# Fitting an antibody to a bacterial metallopeptidase family protein

The surface this antibody covers lies near the N-terminus of a bacterial metallopeptidase family protein, where helical stretches lead into a strand. The binder is an Fv, made of VH and VL chains.

Target: MDRRHFLELVQEVWDGIPEPFASKLENVVLVVEDEPSVELLRSLGLNPSRDTLFGLYQGVPLTQRGATFANHPPDTITIFYRPLVRRYATEQRLRQEIARTIVHEVAHHFGMSETEIRRLGY

Starting design: VH: EVQLVQSGAEVKKPGASVKVSCKASGYTFTDSFIHWVRQAPGQGLEWIGYIDPEDGETTYRRKFQGRVTMTADTSTSTVYMELSSLRSEDTAVYYCARRERKKHYFDYWGQGTLVTVSS VL: DVQVTQSPSSLSASVGDRVTITCRSSQSLQNLLLKNRLSWYLHKPGKAPQLLIYEASKRASGVPDRFSGSGSGTDFTLTISSLQPEDFATYYCQQDYRRLATFGQGTKVEIK

All structures and binding outcomes here are computer predictions, not measurements. Numbering runs sequentially along each chain rather than following an antibody scheme. Binder residues carry VH or VL, and unprefixed residues belong to the target. Each design modifies the baseline, meaning the best design so far.

## The VL loops along the helices and strand

The first design puts proline in place of VL Leu32. This CDR-L1 leucine nestles against Val10, Gln11, Leu30, Val31 and Val32, and its backbone hydrogen-bonds to Gln11. Would this design bind less well than the baseline?

Prediction: Yes, far less well. No reliable pose emerges. Proline lacks leucine's reach and constrains the backbone, either of which could spoil the fit.

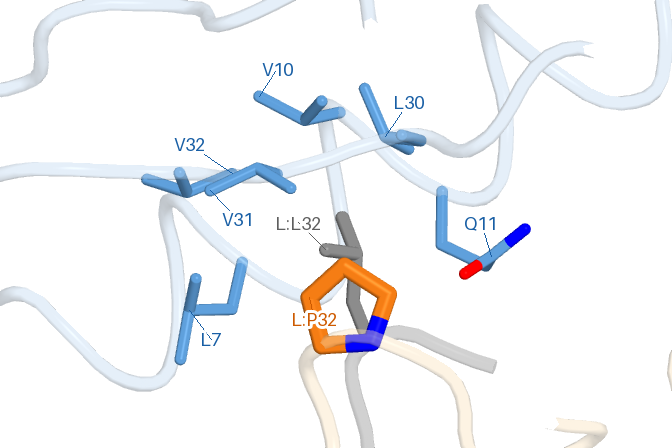
Proline (orange) in place of VL Leu32 (gray), with target residues including Val10, Gln11 and Leu30 in blue. The close-ups each come from a single predicted structure, whose polar contacts are dashed; the text follows the consensus of the predictions, so the two can differ.

Next come lysine in place of VH Arg99, which has no steady target contact, and arginine in place of VL Tyr97, which hydrogen-bonds from CDR-L3 to the backbone of Leu25 and Val28. Would binding be weaker or stronger?

Prediction: Stronger, most likely, and both changes enter the baseline. VL Arg97 bonds to the backbone of Glu26 and Val28, while VL Gln27 gains hydrogen bonds to Asn27 and the Glu26 backbone. Arginine may suit these backbone oxygens, though neither change is tested alone.

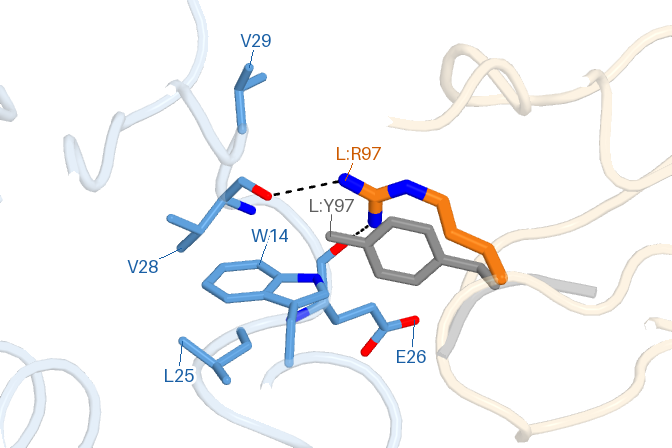
Arginine in place of VL Tyr97, beside Leu25, Glu26 and Val28.

In CDR-L1, take aspartate in place of VL Asn31, which rests against Gln11, and glycine in place of VL Leu34, which makes no lasting contact. Does this improve binding?

Prediction: Yes, and both are carried forward. VL Asp31 still rests on Gln11 and the glycine has no steady partner, so the contacts do not explain the gain.

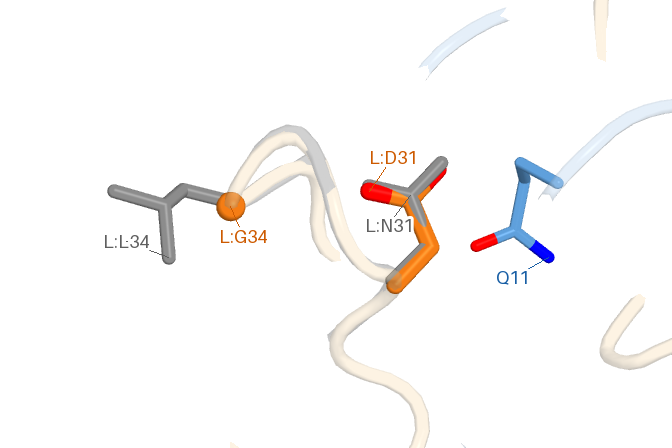
Aspartate in place of VL Asn31 and glycine in place of VL Leu34, with Gln11.

## Between the helix and the strand

Now consider asparagine in place of VL Leu32, whose contacts span Val10 on the helix and Leu30 on the strand. Would this design bind less well than the baseline?

Prediction: Yes, by a wide margin. The complex cannot be modelled with confidence. Asparagine is close to leucine in size, so its polarity is the likely problem.

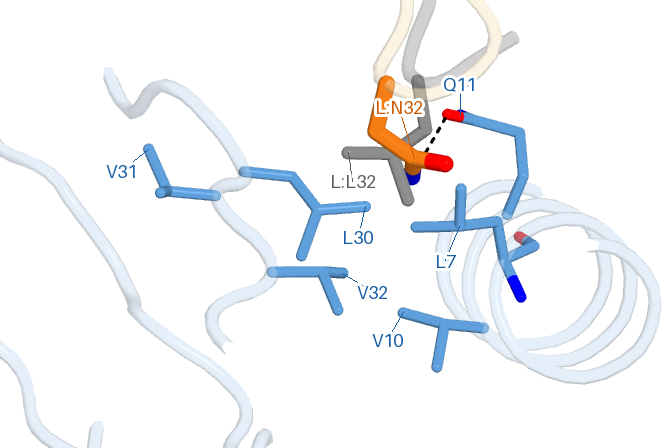
Asparagine in place of VL Leu32, near Val10, Leu30 and Val32.

Another design combines proline in place of VL Leu32, at that same patch, with tyrosine in place of VL Arg97, which bonds to the Glu26 and Val28 backbone. Weaker or stronger?

Prediction: Much weaker, most likely, with no dependable pose. Proline was damaging by itself and could account for this, leaving tyrosine's share unknown.

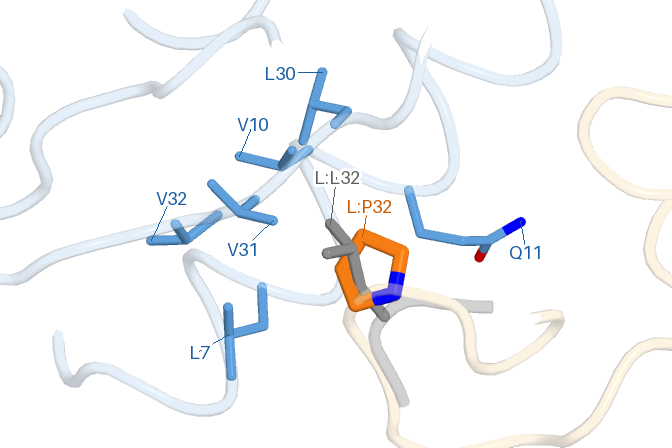
Proline in place of VL Leu32, near Val10, Gln11 and Leu30.

Does alanine in place of VL Leu32, shortening the side chain that meets both helix and strand, improve binding?

Prediction: No, it makes binding far worse. Alanine keeps the backbone hydrogen bond to Gln11 and touches Leu30, but loses Val10, Val31 and Val32. Nonpolar bulk seems to matter here.

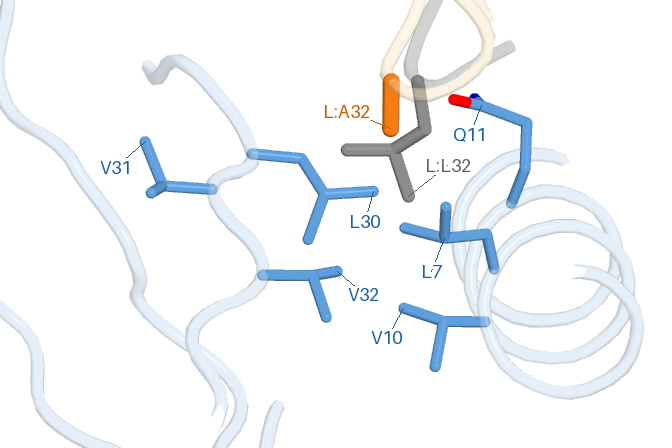
Alanine in place of VL Leu32, with Gln11, Leu30 and their neighbors.

## Around Asp15 and Glu19

The next change is asparagine in place of VH His104, a CDR-H3 residue that grazes Asp15. Would this design bind less well?

Prediction: No, about as well, and the baseline stays. Asparagine makes no steady contact, suggesting that histidine's light touch contributes little.

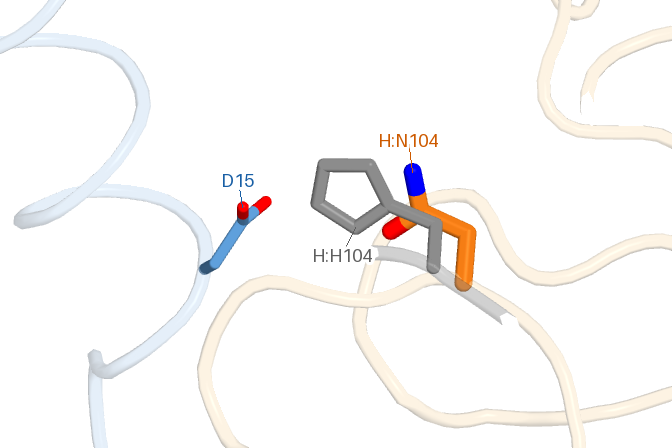
Asparagine in place of VH His104, with Asp15.

Take glutamate in place of VL Asp31, which lies against Gln11, and leucine in place of VL Arg99, which lies against Asp15. Would binding be weaker or stronger?

Prediction: Far weaker, most likely. Both new residues keep those partners. Losing a positive charge beside Asp15 may be the cost, but the longer glutamate could also contribute.

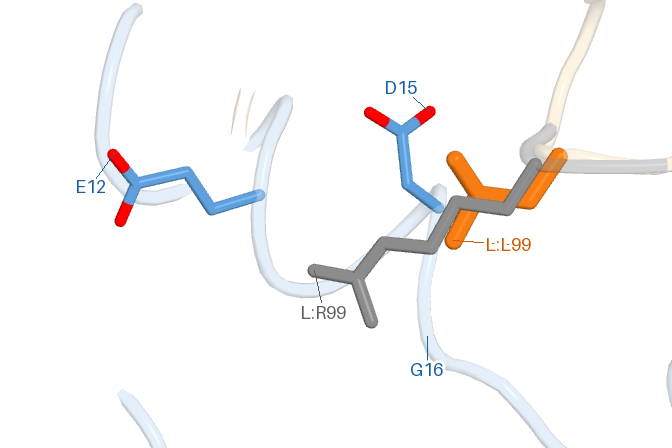
Leucine in place of VL Arg99, near Glu12, Asp15 and Gly16.

In CDR-L3, try arginine in place of VL Leu100, which has no consistent target partner. Does it improve binding?

Prediction: Yes, and it joins the baseline. VL Arg100 forms a salt bridge with Glu19, the probable source of the gain. VL Arg97 adds a bond to the Leu25 backbone, while packing is lost between VL Gln27 and Asn27 and between VL Arg98 and Ala22.

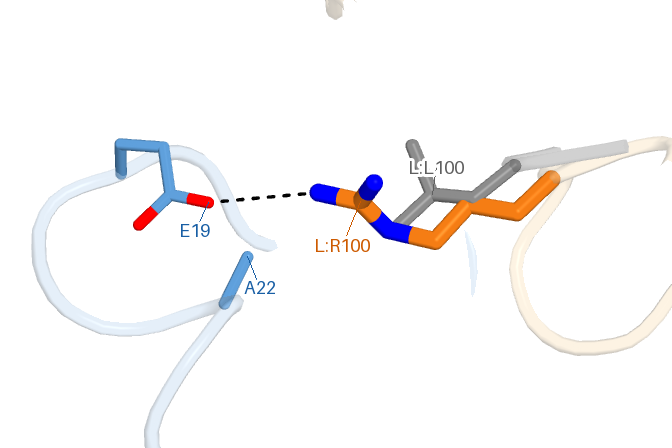
Arginine in place of VL Leu100, near Glu19 and Ala22.

## CDR-L1 against the first helix

Suppose aspartate stands in place of VL Leu32, which sits against Val10, Gln11 and the strand. Would this design bind less well than the baseline?

Prediction: Yes, much less well, and its placement is uncertain. Burying a charge among nonpolar residues is probably costly.

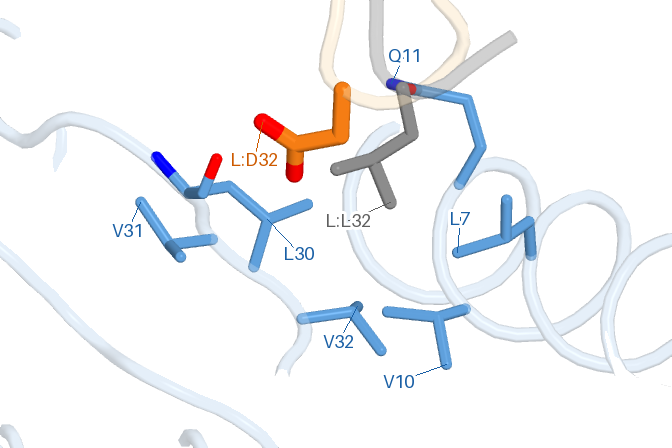
Aspartate in place of VL Leu32, overlaid on the earlier design's pose near Val10, Gln11 and Leu30.

Next door comes arginine in place of VL Leu33, which leans on Arg4, Leu7 and Glu8. Weaker or stronger?

Prediction: Weaker, most likely. Arginine keeps Leu7 and Glu8 but loses Arg4, perhaps because the positive charges repel.

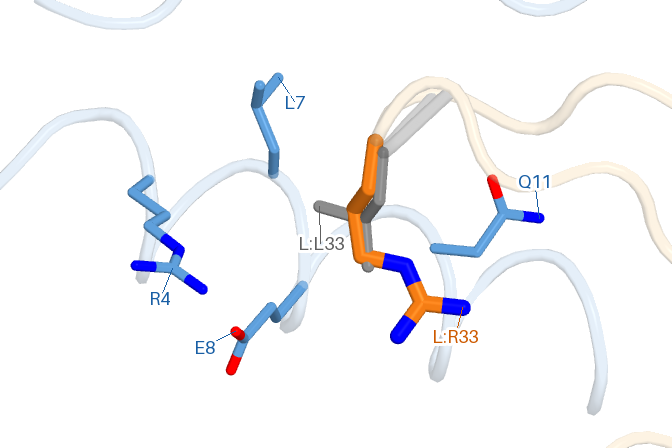
Arginine in place of VL Leu33, near Arg4, Leu7 and Glu8.

## From Glu12 to Asn27

This design has arginine in place of VH Lys102, which forms a salt bridge from CDR-H3 to Glu12, and lysine in place of VL Arg98. That CDR-L3 arginine lies across Trp14, Asp15 and Leu25 and hydrogen-bonds to the Ala22 backbone. Does the pair improve binding?

Prediction: No, it makes binding worse. VH Arg102 keeps the salt bridge but approaches the target's like-charged Arg95. VL Lys98 retains the packing but bonds to the Leu25 backbone instead, while VL Arg97 loses its bond there. Either change could be responsible.

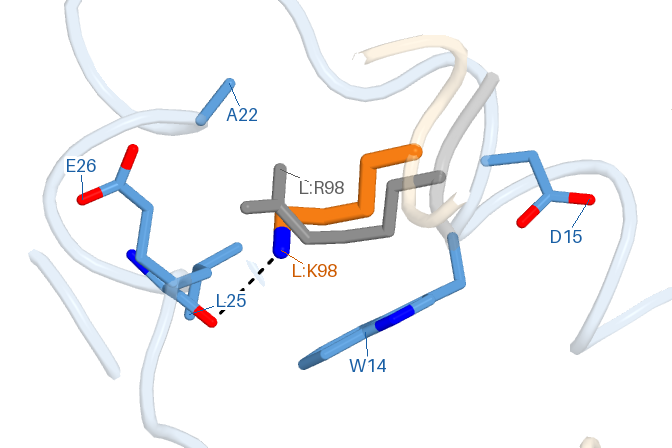
Lysine in place of VL Arg98, near Trp14, Ala22 and Leu25.

Now take histidine in place of VH Lys102, the partner of Glu12, and valine in place of VL Arg98, which spans Trp14 and Leu25. Would this design bind less well?

Prediction: Yes, far less well. Histidine meets Glu12 without a salt bridge, and valine only brushes Trp14. Neighboring contacts rearrange, but even a new salt bridge from VL Arg100 to Glu26 apparently cannot compensate.

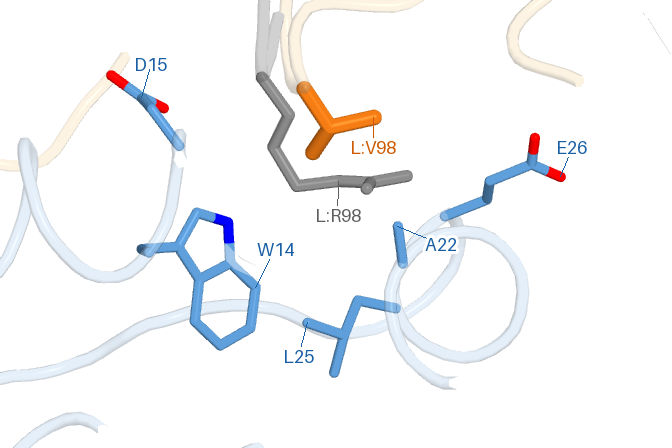
Valine in place of VL Arg98, near Trp14, Asp15 and Leu25.

Consider asparagine in place of VL Asp31, which touches Gln11, with aspartate in place of VL Arg98, which covers Trp14, Asp15 and Leu25. Weaker or stronger?

Prediction: Much weaker, most likely. Asparagine keeps the Gln11 contact, although VL Arg37 loses its own. VL Asp98 merely skims Asp15 and Glu26. Lost packing and repulsion between acids are plausible causes, though the changes are not separated.

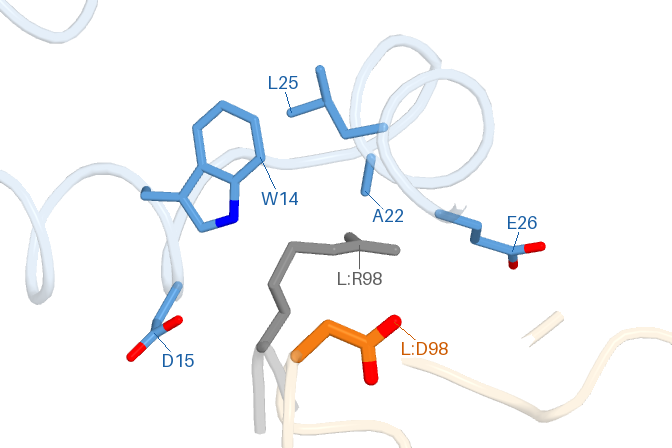
Aspartate in place of VL Arg98, near Trp14, Asp15 and Glu26.

Put serine in place of VL Gln27, which hydrogen-bonds to Asn27 and the Glu26 backbone, and serine in place of VL Arg99, which presses against Asp15. Does this improve binding?

Prediction: No, it makes binding far worse. VL Ser27 preserves those bonds, whereas VL Ser99 hardly reaches Asp15. This points toward the lost arginine without proving it responsible.

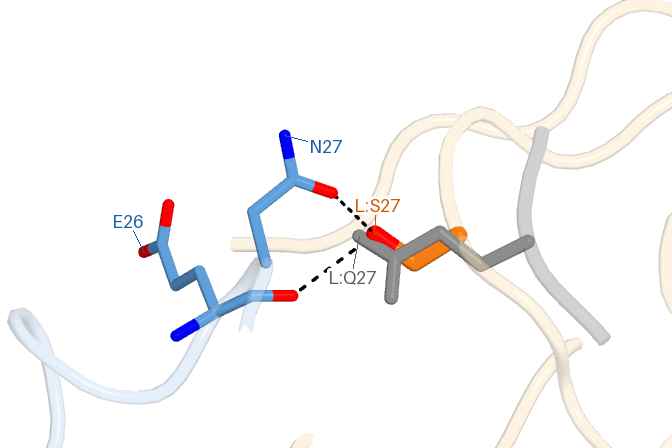
Serine in place of VL Gln27, beside Glu26 and Asn27.

## The whole interface

The best design carries lysine in place of VH Arg99, aspartate in place of VL Asn31, glycine in place of VL Leu34, and arginine in place of both VL Tyr97 and VL Leu100. It is predicted to bind far better than the starting design, with a confidently modelled interface.

Final design: VH: EVQLVQSGAEVKKPGASVKVSCKASGYTFTDSFIHWVRQAPGQGLEWIGYIDPEDGETTYRRKFQGRVTMTADTSTSTVYMELSSLRSEDTAVYYCARKERKKHYFDYWGQGTLVTVSS VL: DVQVTQSPSSLSASVGDRVTITCRSSQSLQDLLGKNRLSWYLHKPGKAPQLLIYEASKRASGVPDRFSGSGSGTDFTLTISSLQPEDFATYYCQQDRRRRATFGQGTKVEIK

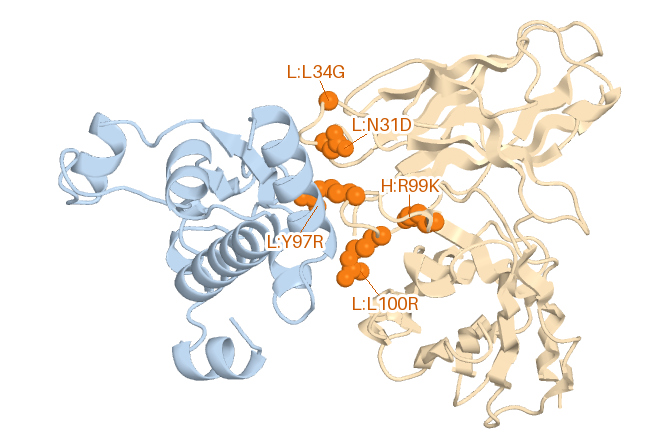
The final complex, with the target pale blue, the binder pale orange and side chains that differ from the start as orange spheres.

The predictions favor a nonpolar anchor in CDR-L1, with VL Leu32 bridging helix and strand and VL Leu33 against the helix. In CDR-L3 they favor long, positive side chains: VL Arg97 for the target's backbone, VL Arg98 across Trp14 and Leu25, VL Arg99 at Asp15 and VL Arg100 at Glu19. VH Lys102 adds a partner for Glu12. Among these charged positions only VL Arg100 is tested alone, so the other preferences are less certain.

The predictions argue against proline, small, polar or acidic replacements for VL Leu32, against arginine in place of VL Leu33, and against designs that shorten VL Arg98 or VL Arg99 or remove their charge.